# Tuning a minibinder, mutation by mutation

The target is SMODS-associated and fused to various effectors domain-containing protein.

Target sequence: MTNKFTLGLCQKRHDIKAVDTYIFNDGDIKFPIDPQMLRTTVAKRFHDLGIKQGADLTLFVTGLTPALTAVIRICFKNSITLTLMHYDNDSGNYIPDKIFTGNDVCYDIEYPAWVACP

Starting binder: GLSKREVFRLMVEAKLKKLRDKGASEKEIDKRLEKFRNEISEVLYFFDDDEELNIEAWIKVLV

Every structure and every effect on binding described here is computed, not measured.

## 1. S41T and F47D

Q: With the starting binder as the parent sequence, is binding diminished in the S41T/F47D mutant?

A: Yes, predicted binding is greatly diminished. The binder's loop residue F47 rests against target R39, A43 and I74, while its S41, in helix 2, has no lasting contact. The mutant has no reliable bound structure. Putting a charge where a ring covers nonpolar surface is plausibly costly, but the two mutations cannot be separated here.

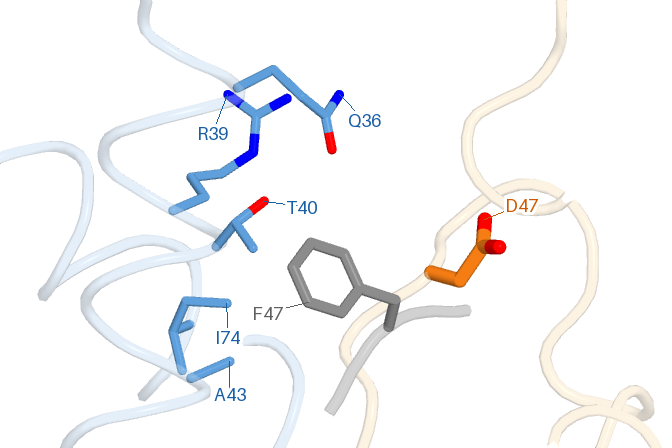
F47D overlaid on the parent's pose near target R39, A43 and I74, with the old side chain gray, the new one orange and target residues blue. The close-ups each come from a single predicted structure, whose polar contacts are dashed; the text counts only contacts that most of the models share.

## 2. L44V

Q: Would L44V make the binder better?

A: Probably not; it looks far worse. Binder L44 sits in helix 2 without consistently touching the target, yet with valine the docking becomes uncertain. Valine is shorter and less at home in a helix, so it may unsettle the segment carrying binder V43 and F46.

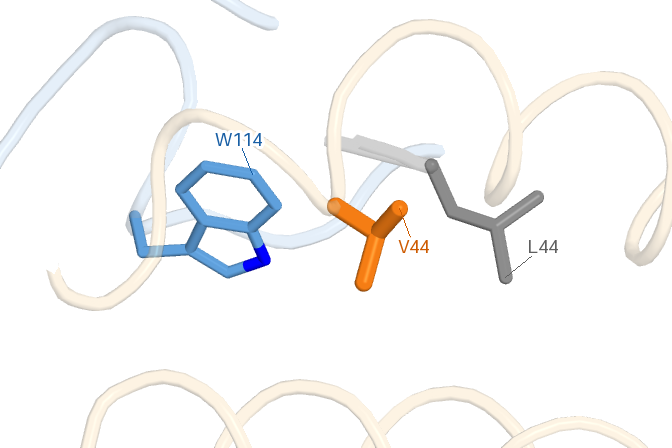
The binder's L44V mutation, shown with target W114.

## 3. F8T

Q: Is F8T an upgrade over the parent sequence?

A: No, it's a large predicted downgrade. Binder F8, in helix 1, has no stable partner on the target, so contacts do not explain why the mutant cannot be placed reliably. A small polar threonine may remove packing that the binder's own fold needs.

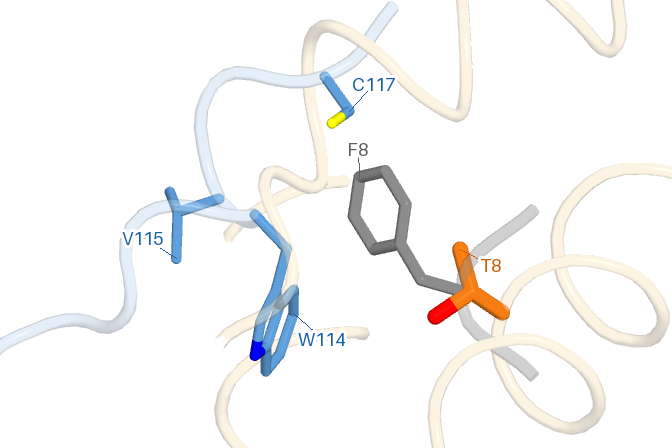
F8T superimposed on the parent's pose, with target W114, V115 and C117.

## 4. S41V

Q: Does the S41V mutant still hold onto the target as well as before?

A: No, it is predicted to hold on far less well, with no clear binding mode. Binder S41 has no regular target contact to lose. Valine replaces a small polar side chain with a branched, greasy one, which may fit poorly into helix 2.

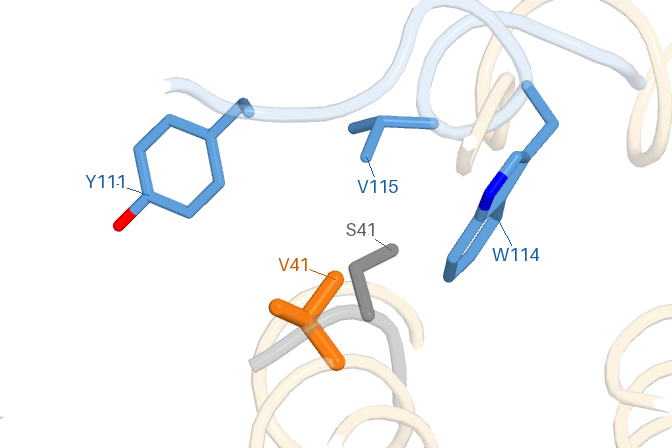
S41V placed on the parent's pose, with target Y111, W114 and V115.

## 5. F46L

Q: Is binding to the target diminished in the F46L mutant?

A: Yes, sharply, according to the prediction. Binder F46, at the end of helix 2, nestles against the target's A43, F46, H47 and N78, and also makes a backbone hydrogen bond to that asparagine. Leucine gives no dependable complex. It is still hydrophobic, which suggests that this patch needs the breadth and flatness of the ring.

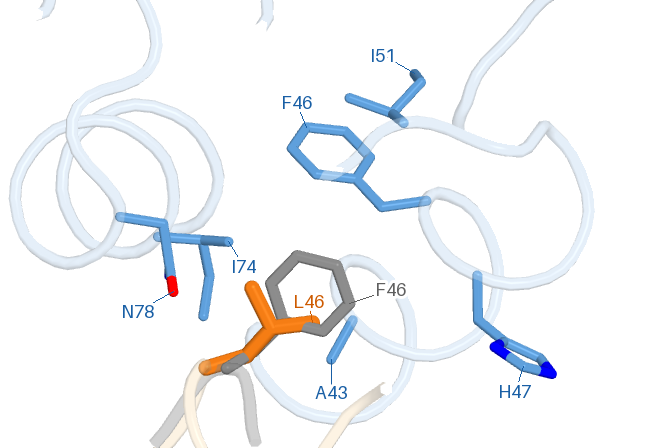
Binder F46L among target A43, F46, H47, I74 and N78.

## 6. K4E

Q: Would K4E improve the binder?

A: Probably not; it looks much worse. The mutation turns a positive charge negative in the binder's first helix, and the bound position becomes uncertain. Binder K4 makes no persistent contact with the target, so the interface offers no direct explanation.

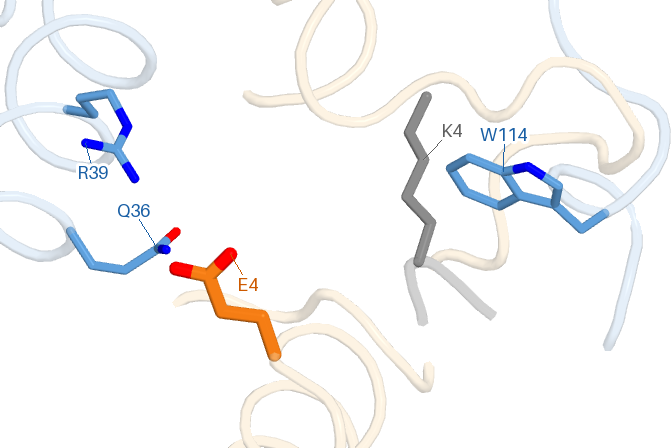
K4E overlaid on the parent's pose, with target Q36, R39 and W114.

## 7. F8V and F46W

Q: Is F8V with F46W an upgrade for binding?

A: No, it's a steep computed downgrade, with no convincing docked structure. Tryptophan keeps binder position 46 aromatic but may be too bulky for the space by target A43 and H47. Valine also removes the helix 1 ring, whose replacement fares badly in mutant 3, so either mutation could be responsible.

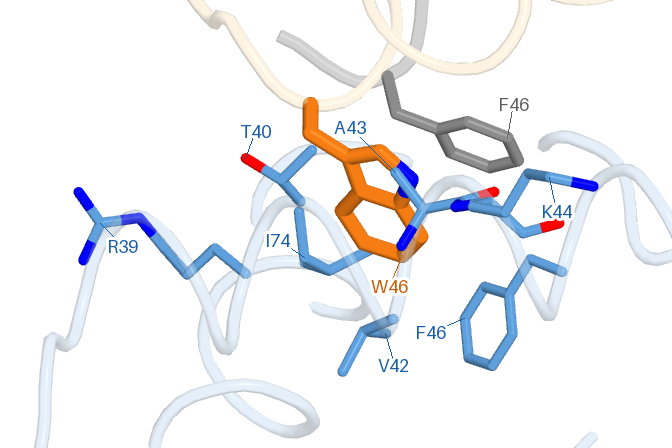
Binder F46W set on the parent's pose, near target A43, K44, F46 and I74.

## 8. L44F and D48L

Q: Does the L44F/D48L mutant grip the target as well as the parent sequence does?

A: No, its modelled grip is far weaker. The binder's loop residue D48 lies against target K77 and forms a salt bridge with it, which leucine cannot do. L44F meanwhile adds bulk to helix 2. The mutant finds no settled position, and the lost charge pair is only one possible cause.

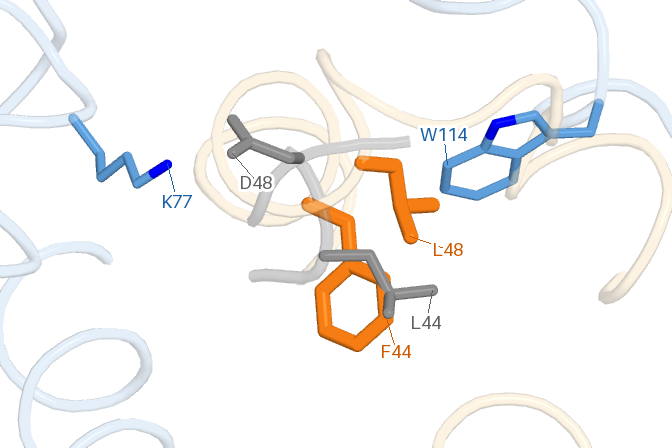
D48L and L44F superimposed on the parent's pose, with target K77 and W114.

## 9. F8V and F46K

Q: Is binding diminished when F8V is paired with F46K?

A: Yes, it is expected to fall a long way, and no trustworthy complex emerges. Lysine brings a flexible, charged chain to where the binder's ring meets target A43 and F46. That seems a poor match, although the accompanying helix 1 mutation again clouds the cause.

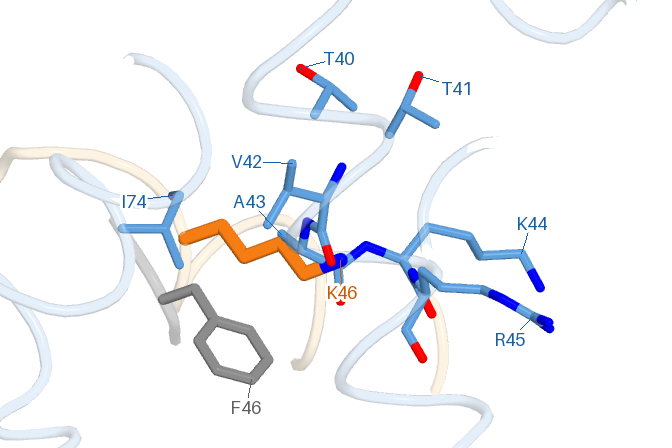
Binder F46K overlaid on the parent's pose, near target T40, A43, K44 and I74.

## 10. F46I

Q: Would F46I make a better binder?

A: Probably not; it looks far worse, and its placement is unreliable. Isoleucine branches close to the backbone and probably cannot span target A43, F46 and H47 as the ring does. Together with F46L, this suggests that hydrophobicity alone is not enough here.

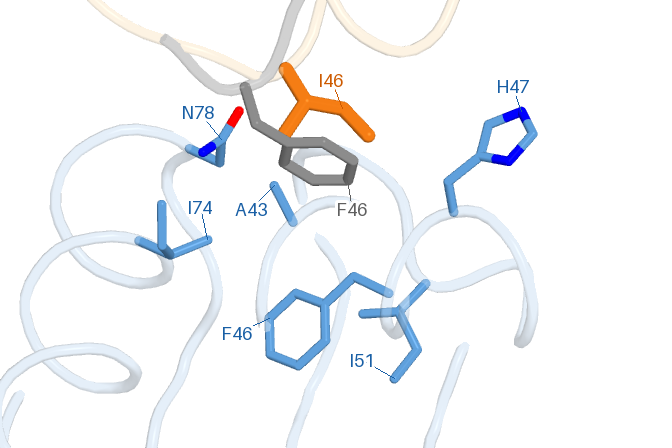
Binder F46I beside target A43, F46, H47, I74 and N78.

## 11. V61Y

Q: Is V61Y a step up from the parent sequence?

A: No, it's a big step down in predicted binding. Binder V61, in helix 3, tucks against target T40 and K44. The tyrosine mutant has no well-defined bound structure, perhaps because its long ring cannot fit where the two helices meet.

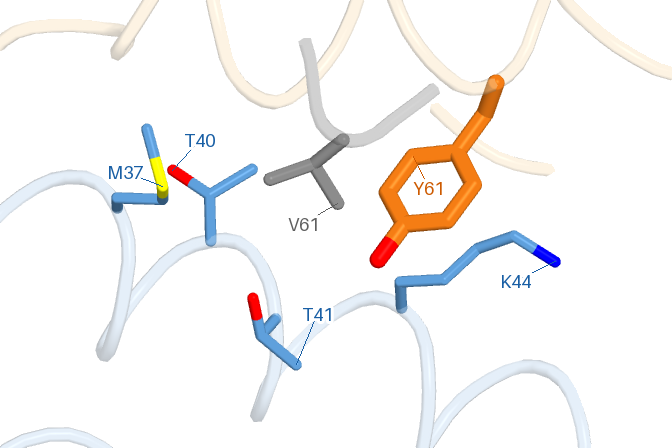
V61Y placed on the parent's pose, with target M37, T40, T41 and K44.

## 12. L62F

Q: Does the L62F mutant still hold onto the target as well as before?

A: Yes, and it is predicted to hold on even better. Both leucine and phenylalanine at this helix 3 position lean on target K44, and the flat ring may cover the lysine's hydrocarbon stem more effectively. The gain comes even though binder F46 loses touch with target H47. This mutant becomes the parent sequence.

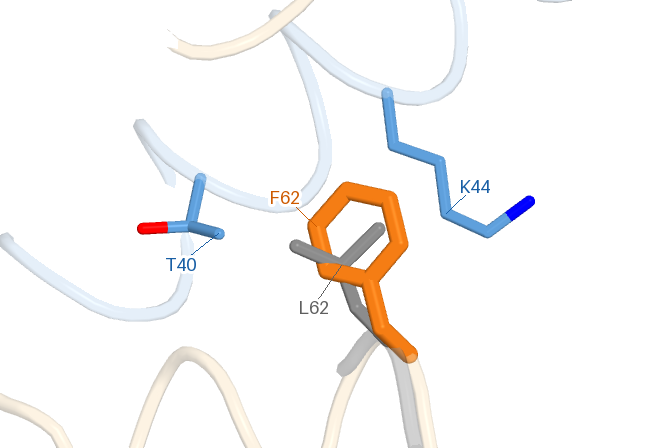
The binder's L62F mutation next to target T40 and K44.

## 13. F62W

Q: Is binding to the target diminished in the F62W mutant?

A: Yes, computed binding is heavily diminished. Binder F62 lies against target K44, whereas the tryptophan version cannot be docked with any certainty. The larger double ring may exceed the room available, and the parent sequence keeps F62.

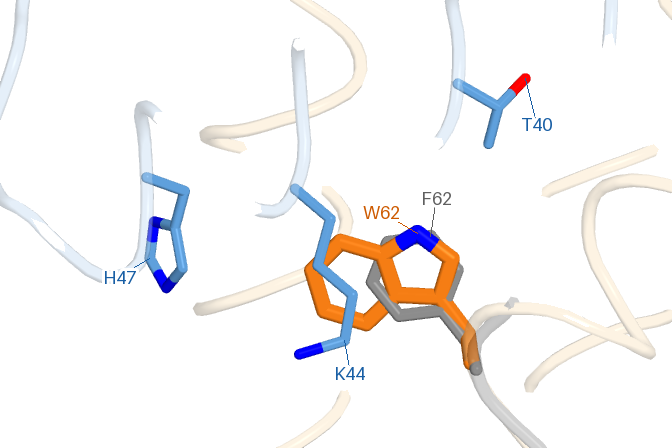
F62W overlaid on the parent's pose, with target T40, K44 and H47.

## 14. N54V

Q: Would N54V make the binder better?

A: Probably not; it looks much worse. Binder N54, in the loop before helix 3, touches target Q36 and makes a backbone hydrogen bond to it. With valine there is no clear binding mode. A branched, nonpolar residue may disfavor the loop shape that supports these contacts.

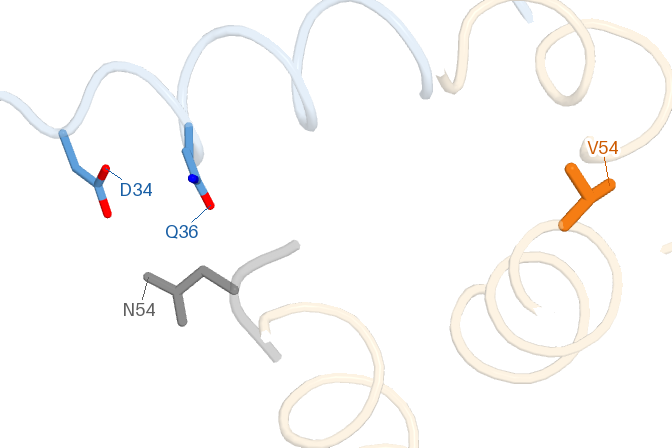
N54V set on the parent's pose, beside target D34 and Q36.

## 15. F46P and F47L

Q: Is F46P with F47L an upgrade over the parent sequence?

A: No, it's a severe predicted downgrade, leaving no reliable complex. Between them, the two binder rings cover target R39, A43, F46, I74 and N78. Proline removes one and may distort the end of helix 2, while leucine replaces the other with less surface. Their shares of the loss are unknown.

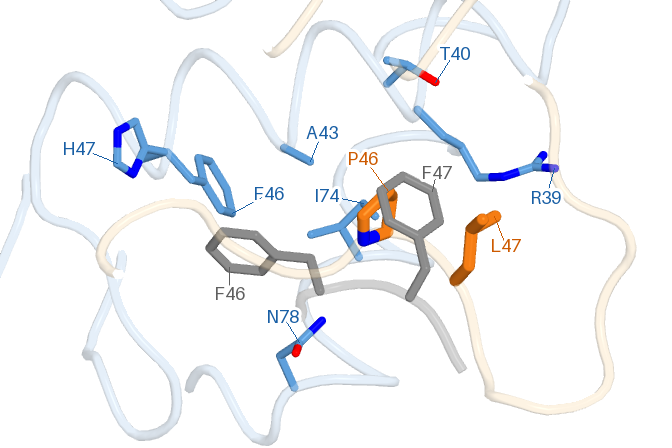
Binder F46P and F47L on the parent's pose, with target R39, A43, F46, I74 and N78.

## 16. R5N

Q: Does the R5N mutant keep its hold on the target?

A: Yes, and its modelled hold improves. Neither arginine nor asparagine at this helix 1 position makes steady contact with the target. Elsewhere, binder F46 loses contact with target I74, and binder E51 loses a salt bridge to target R39, so the contacts do not account for the gain. R5N joins L62F in the parent sequence.

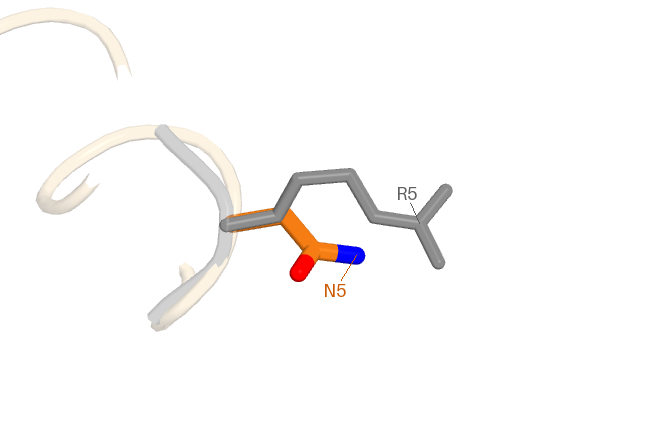
The binder's R5N mutation, with no target residue near enough to draw.

## 17. V43Q

Q: Is binding diminished in the V43Q mutant?

A: Yes, it is predicted to drop steeply. Binder V43, in helix 2, fits against target A43, K44 and H47. Glutamine is longer and polar, and it leaves the docking uncertain, possibly because its amide would be buried without good hydrogen-bond partners.

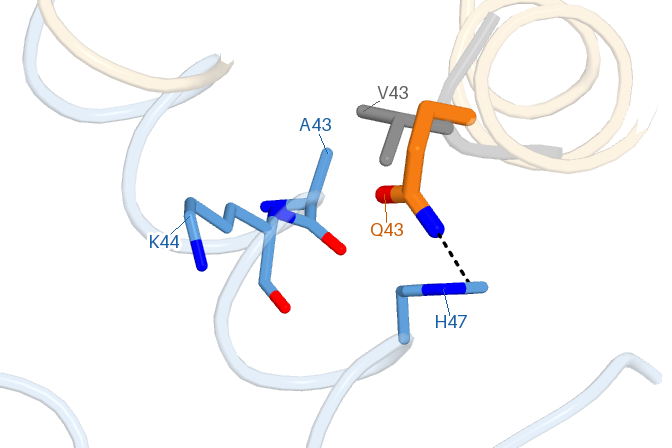
Binder V43Q facing target A43, K44 and H47.

## 18. F62W

Q: Would F62W make the binder better now that the parent sequence carries R5N?

A: Probably not; it again looks far worse. Binder F62 touches target T40 and K44 in this parent, while tryptophan keeps only K44. That lysine also loses its salt bridge with binder E39 and its packing with binder V43.

Binder E39 does move away from the like-charged target D48 and meets target H47, and binder F46 and E51 regain target I74 and R39, respectively. These gains apparently fail to offset the disruption around target K44, so F62 stays.

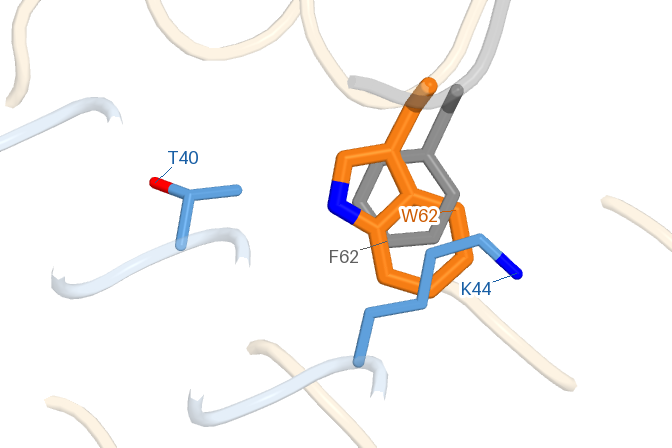
The binder's F62W mutation beside target T40 and K44.

## 19. N54D and V63Q

Q: Is N54D with V63Q an upgrade for binding?

A: Yes, it's a predicted upgrade. Binder D54 still rests on target Q36, though it loses the backbone hydrogen bond and sits near the like-charged target D34. Binder E52 now makes a backbone hydrogen bond to Q36 instead, while binder E39 gains contact with target H47 and binder V61 with target T41.

Neither valine nor glutamine at the binder's C-terminus has a lasting target contact. Aspartate, close to asparagine in shape, may let the loop settle favorably, but neither mutation is tested alone. Both are carried forward.

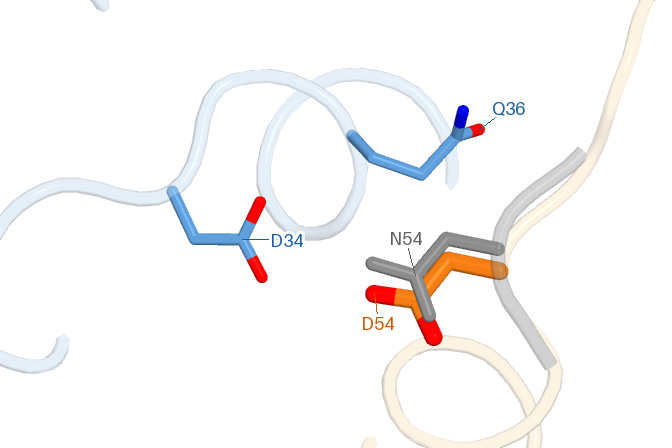
The binder's N54D mutation near target D34 and Q36.

## What the predictions favor

The best design in the series carries R5N, N54D, L62F and V63Q. Its predicted binding is far better than the starting binder's, and its interface is modelled with confidence.

Final binder: GLSKNEVFRLMVEAKLKKLRDKGASEKEIDKRLEKFRNEISEVLYFFDDDEELDIEAWIKVFQ

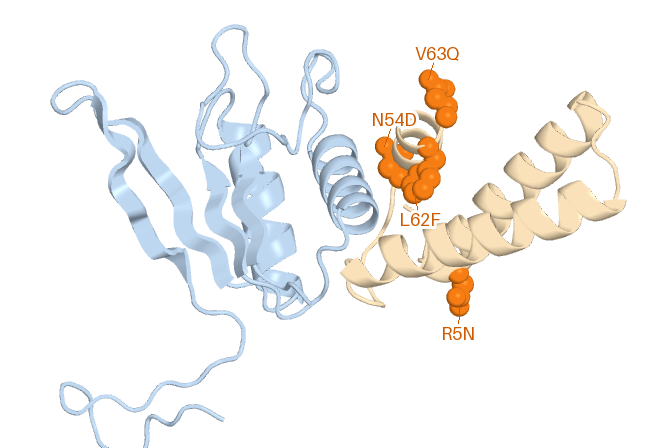
The whole final complex, with the target pale blue, the binder pale orange and side chains that differ from the start as orange spheres.

The predictions favor a closely fitted hydrophobic center. On the binder, that means a compact V43 against target A43, K44 and H47, and phenylalanines at 46 and 47 over the patch around target A43 and I74. The case is firmer for binder F46, since F47 is never changed alone. In helix 3, they favor a small V61 by target T40 and phenylalanine at 62, ahead of leucine or tryptophan, against target K44.

Around that center, the favored design pairs acidic side chains with the target's positive charges: binder E39 with K44, binder D48 with K77, and binder E51 with R39 and R73. A short polar residue appears to suit binder position 54, beside target Q36.

The binder changes to avoid are aliphatic replacements at 46, glutamine at 43, valine at 54 and oversized rings at 61 or 62. Positions without steady target contacts also call for care, since K4E, F8T, S41V and L44V each sharply weaken predicted binding.